A loop histidine of the BolA protein from Alphaproteobacteria marked one end of the binding site, where the starting minibinder met it with hydrogen bonds and aromatic side chains. All structures and outcomes described here were computed, and remain plausible predictions without experimental confirmation.

Target sequence: MTQENAPLTSSRAQRIEDVLRARFTPVHLDVKDDSARHAGHAGLRHQSRGPASTGETHFKVILISDTFHGLSRVQRSRAVHEALEAEFAGGLHALVLSLRTPEEQAAINAA

Starting binder sequence: QKKRYLFDAVVKKDGALYVTAEGLDGIMEAHVFNFKSAKELEDYPFEGYISKPLAKAFKKFIKKVLKKLPKFLKSDEDDHYFTIEVEVPQ

In silico complex, binder last:
């Protein structure tokens, strides 16, 4: 009866957004499917000839979160890929990540 | 004209590999790639996803990771991590 998030038909973009919001409680989150920009790379297309391969393999993510305080840049990217392990197992291939605290973003804006 | 990058590799105990290139100058973006096995990585066309100078440097890093991989997989312990900072010509 109730329509819940994450039915079997949810997009990977929505699942990524849900996981990142739950795990990092961001003050800003932007998740963009960037797969069309890379659609001309034949190697991935041939490897994905099975019926389950529908795209949504490349994403650009901007994530601003207080949870990154005290984490090095490498620790931040590792935390995100750990959060998204299920998506990587299911066909997510590549991410472009911008991972900052609100203070770091403010310093960039003031510069 | 060189830019600094952090290269990182996570070798999971099940054999999956996550490799990351993160720029330290200008736009601070990380490029993360996931491979299910070393075999997927050997001929991967990074030049389609990142610049040619960056791909060249990143492939050298990846060769070092792959050389260590048999030791990591035999241990059957925790994940293994390797990080370096490099300067890449533009």

From that histidine, H93, to L97, the target's backbone paired with strand 3 of the 90-residue binder. Binder strands 1, 2 and 4 faced a helical surface bearing target R73, V74, R78 and H81. Each mutant was built on the running best, initially the starting design, and compared with it.

## Mutant 1

F33->L, in binder strand 3, lowered predicted affinity sharply. Leucine still touched target A94, but binder F35 and N34 lost interactions with target H93, and binder E29 lost its salt bridge to target K60. The aromatic ring may have helped to seat the surrounding strand.

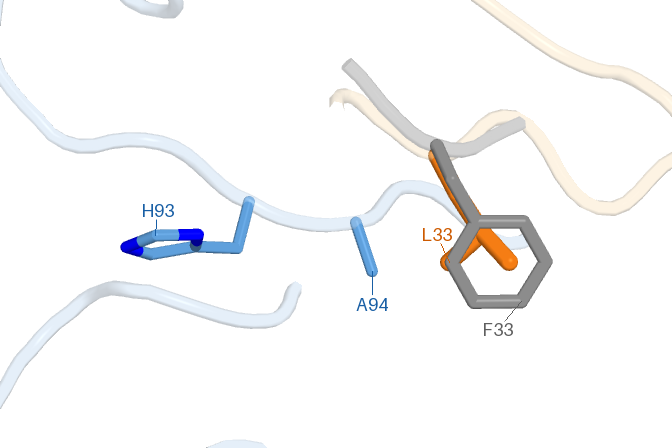
F33->L beside target H93 and A94, with the old side chain in gray, the new one in orange and target residues in blue. Each close-up shows one of several predicted models, with close polar atoms joined by dashes; the text goes by what most predictions agree on, which may be fewer bonds.

## Mutant 2

K12->Y, in binder strand 1, was predicted to be strongly deleterious. Lysine had formed a salt bridge with target E85, which an uncharged tyrosine cannot reproduce. The mutant could not be placed reliably on the target, so the cause remained uncertain.

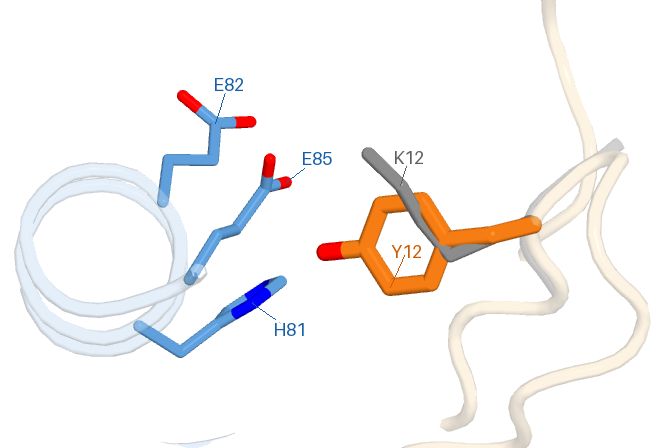
K12->Y, laid onto the earlier design's pose, near target H81, E82 and E85.

## Mutant 3

L6->K + D8->K, both in binder strand 1, was predicted to weaken binding greatly. Position 6 lost its contact with target V74, while position 8 kept that neighbor but lost its salt bridge to target R78. The binder shifted, gaining contacts with target H81 and H58 while giving up others with R78, E85 and F88. Added positive charge beside an arginine-bearing helix was a plausible cause.

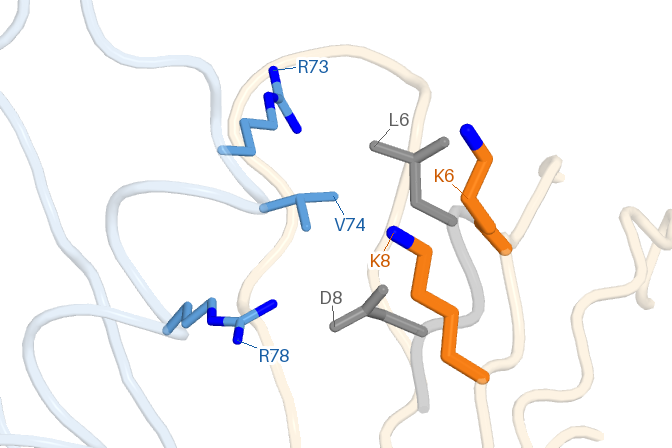
L6->K + D8->K with target R73, V74 and R78.

## Mutant 4

Predicted affinity increased with V32->T + Y49->S, which became the running best. In binder strand 3, threonine, branched like valine, preserved the backbone hydrogen bond to target L95 and the contact with L97, and also settled against L95. Binder loop residue 49, which had rested on target H38, H41 and H58, now only grazed H38. Those tyrosine contacts thus appeared dispensable, although neither substitution could be credited alone.

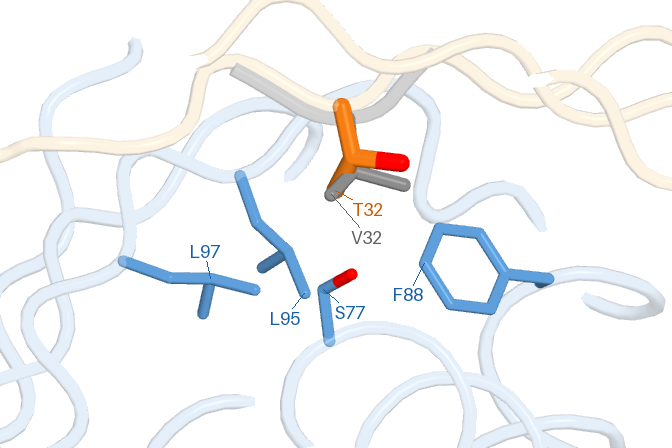
V32->T among target S77, F88, L95 and L97.

## Mutant 5

F33->I was expected to hurt considerably. Isoleucine touched target H93 instead of A94, while binder F35 lost its contact with H93 and binder Y44 its hydrogen bond to it. As with leucine, an aliphatic replacement disturbed the neighbors of this histidine, suggesting that hydrophobicity alone was insufficient at position 33.

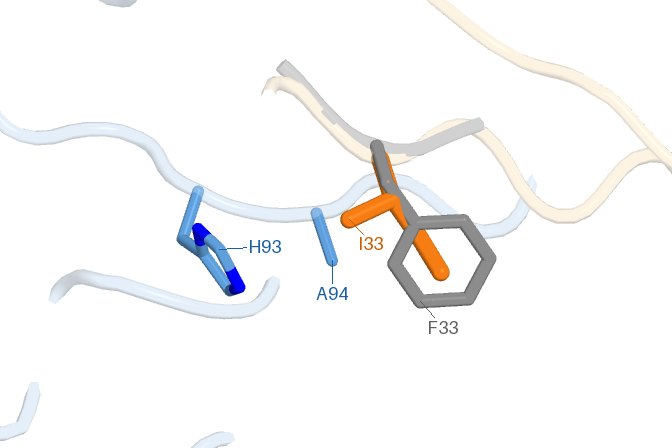
F33->I beside target H93 and A94.

## Mutant 6

With E22->R + G23->E, in binder strand 2, predicted affinity was much lower. Arginine stayed against target R73 and hydrogen-bonded to target S77, but the salt bridge to R73 was gone. Position 23 had no persistent contact before or after, and the backbone of binder I27 gained a hydrogen bond to target R100. Like charges side by side, or the loss of glycine's flexibility, may have outweighed the new bonds.

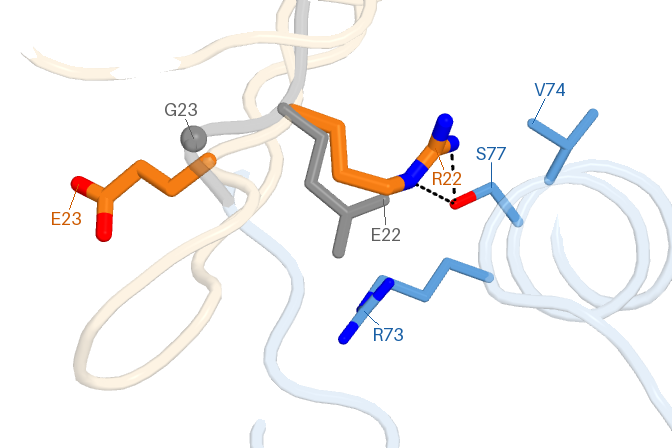
E22->R + G23->E with target R73, V74 and S77.

## Mutant 7

E29->D + D43->I, both in binder loops, decreased predicted affinity markedly. The shorter acid at position 29 retained contact with target V96 and added a salt bridge to target K60 and a hydrogen bond to target S98. Position 43 had no lasting target contact in either form. These contacts did not explain the decline.

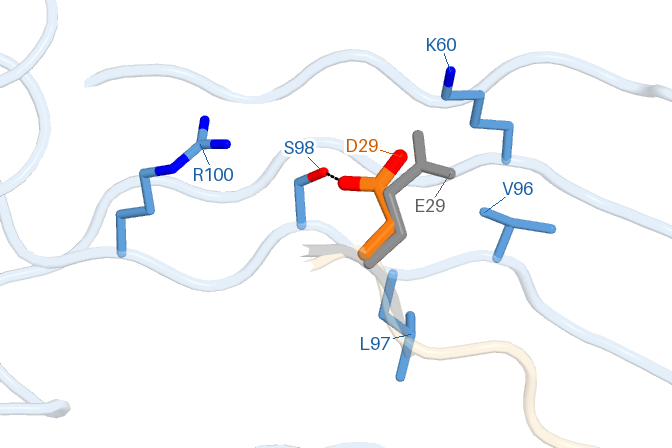
E29->D with target K60, V96, L97, S98 and R100.

## Mutant 8

E22->H + L24->E was predicted to weaken binding. Histidine gave up the salt bridge to target R73, but lay against R73 and V74 and hydrogen-bonded to target S77 and the R73 backbone. Binder loop residue 24 only brushed R73 before and after, and binder T32 lost its packing against target L95. The new polar contacts apparently did not offset what was lost.

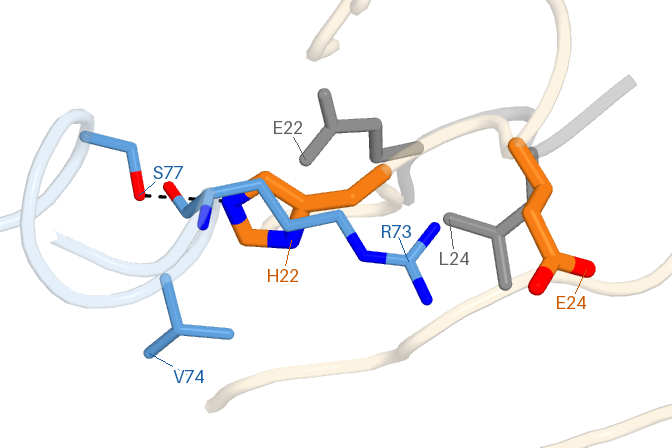
E22->H + L24->E with target R73, V74 and S77.

## Mutant 9

Predicted affinity was lower for L24->E + D43->N. Position 24 went from glancing contact with target R73 to a backbone hydrogen bond, while position 43 still had no steady partner. Further hydrogen bonds formed to target S77 and R100, but binder M28 lost contact with R73. Both mutants containing E24 fared worse, hinting that leucine suited this loop better, though the substitution was never tested alone.

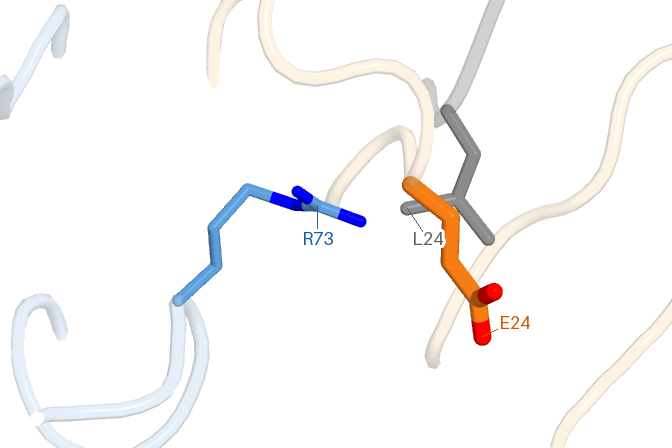
L24->E beside target R73.

## Mutant 10

D8->H was predicted to be deleterious. Histidine maintained contact with target V74 and hydrogen-bonded to target S77, but the salt bridge to target R78 disappeared, as did the hydrogen bond from binder T83 to that arginine. Together with the earlier lysine mutant, this suggested that an acid at position 8 held R78 in place against the binder's sheet.

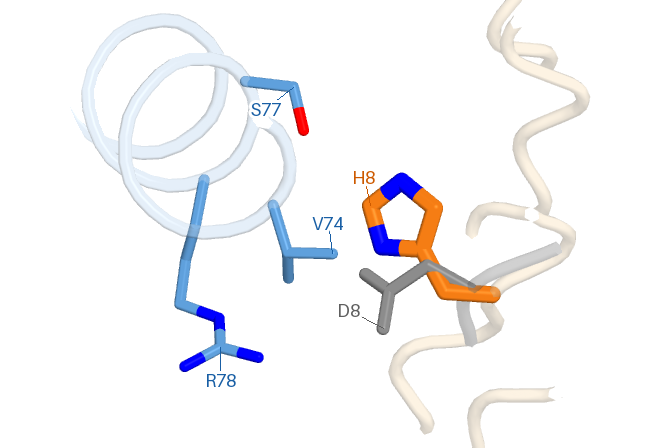
D8->H with target V74, S77 and R78.

## Mutant 11

H31->A + P45->I brought a large decrease in predicted affinity. Binder H31, in strand 3, had leaned on target V96, whereas binder loop residue P45 had scarcely reached target A42. The mutant's placement was too uncertain for its contacts to be read. Lost packing or a loop loosened by removing proline could have contributed.

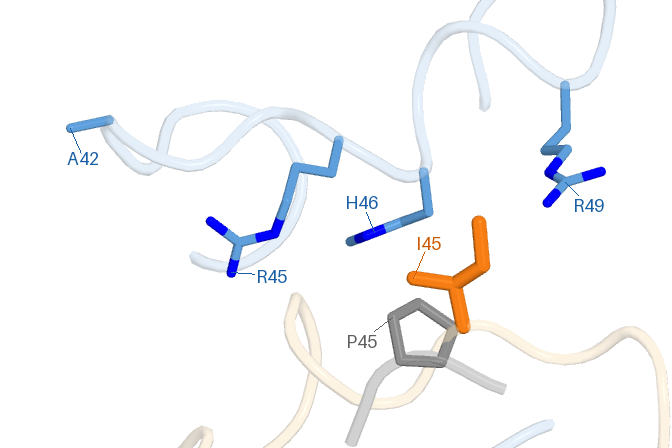
P45->I near target A42, R45, H46 and R49.

## Mutant 12

E22->L + M28->G was predicted to strengthen binding, and both substitutions were carried forward. Leucine stayed against target R73 without the salt bridge, and binder loop residue 28 exchanged side-chain packing on R73 for a backbone hydrogen bond to it. Leucine may have suited the arginine's aliphatic stem while glycine let the backbone approach. Their contributions were not separated, but the salt bridge was evidently not essential.

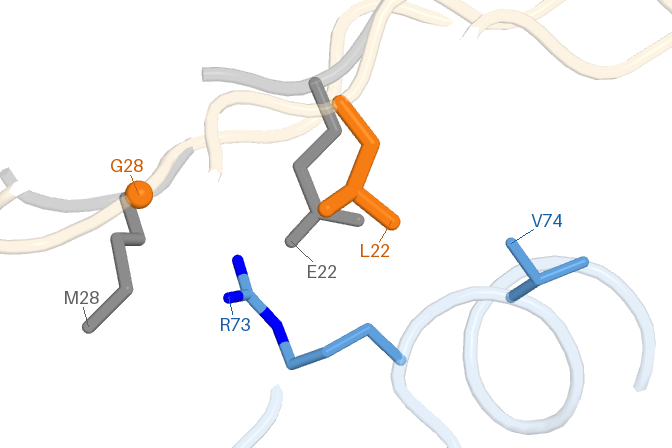
E22->L + M28->G with target R73 and V74.

## Mutant 13

A30->E + N34->Q, in binder strand 3, was expected to hurt substantially. Glutamate touched target L97 but lacked alanine's backbone hydrogen bond to it. Glutamine kept the contact with target F88 and the backbone pairing with H93, and reached target H81, but lost an additional hydrogen bond to H93. Fraying at both ends of the paired strand was a likely explanation.

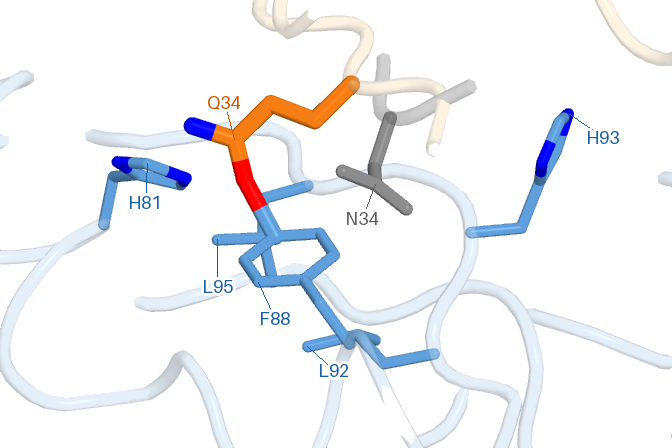
N34->Q among target H81, F88, L92, H93 and L95.

## Mutant 14

T20->H, in binder strand 2, gave far lower predicted affinity. Threonine had only skimmed target S77 and H81, whereas histidine pressed against S77. Binder Y18 lost contact with target F88, and binder T32 traded target H81 for L97. The larger ring may have crowded the space between sheet and helix.

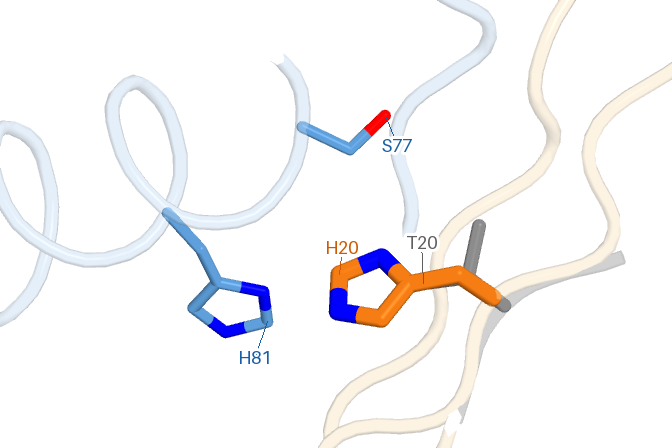
T20->H beside target S77 and H81.

## Mutant 15

N34->Y was predicted to be beneficial and joined the running best. Like asparagine, tyrosine lay against target F88 and preserved the backbone hydrogen bonding to target H93, although binder T32 lost its packing against target L95. An aromatic ring may have complemented F88 better than a small amide, but no new contact accounted for the gain.

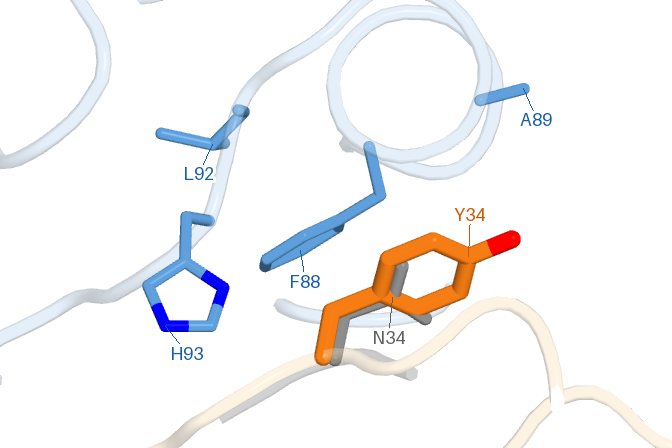
N34->Y among target F88, A89, L92 and H93.

## Mutant 16

G23->N was predicted to be neutral and was not retained. The backbone hydrogen bond from position 23 to target R73 persisted, and binder I27 gained contacts with target R100 and E104. Because this position bonded through its backbone, it could apparently accept an uncharged side chain such as asparagine, which often adopts conformations favored by glycine.

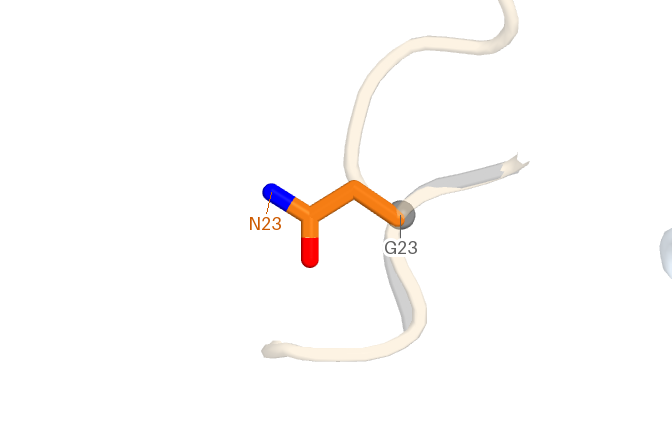
G23->N, with no target residue close enough to be drawn.

## Final design and target preferences

The best design overall carried E22->L + M28->G + V32->T + N34->Y + Y49->S. Its predicted affinity was far higher than that of the starting design, and its interface was modelled with confidence.

Final binder sequence: QKKRYLFDAVVKKDGALYVTALGLDGIGEAHTFYFKSAKELEDYPFEGSISKPLAKAFKKFIKKVLKKLPKFLKSDEDDHYFTIEVEVPQ

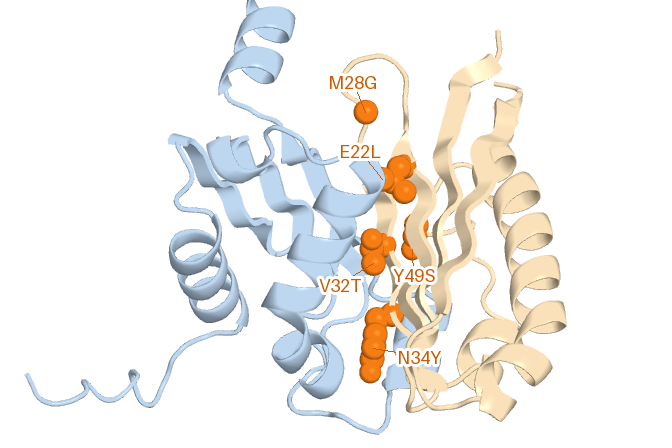
The whole final complex, with the target in pale blue, the binder in pale orange and side chains that differ from the start as orange spheres.

The predictions favored a binder strand paired with target L97, L95 and H93 through the backbones of A30, T32 and Y34, with binder H31 against target V96. Aromatic side chains suited the histidine end of the site: binder F33 on target A94, binder Y18 and Y34 on target F88, and binder F35 and Y44 around target H93.

The two helical arginines appeared to want different partners. Target R78 was best served by an acid at binder position 8, supported by binder V10, Y81 and T83. Target R73 was best met by binder L22 combined with G28, and by hydrogen bonds from the nearby backbone.

The predictions argued against leucine or isoleucine at binder position 33, a bulky ring at 20, histidine at 8 and tyrosine at 12. Less certainly, because the substitutions came in pairs, they also disfavored positive charge facing the target's arginines, glutamate at binder position 24, and changes that cost strand 3 its backbone hydrogen bonds. Additional polar contacts alone were a poor guide to higher predicted affinity.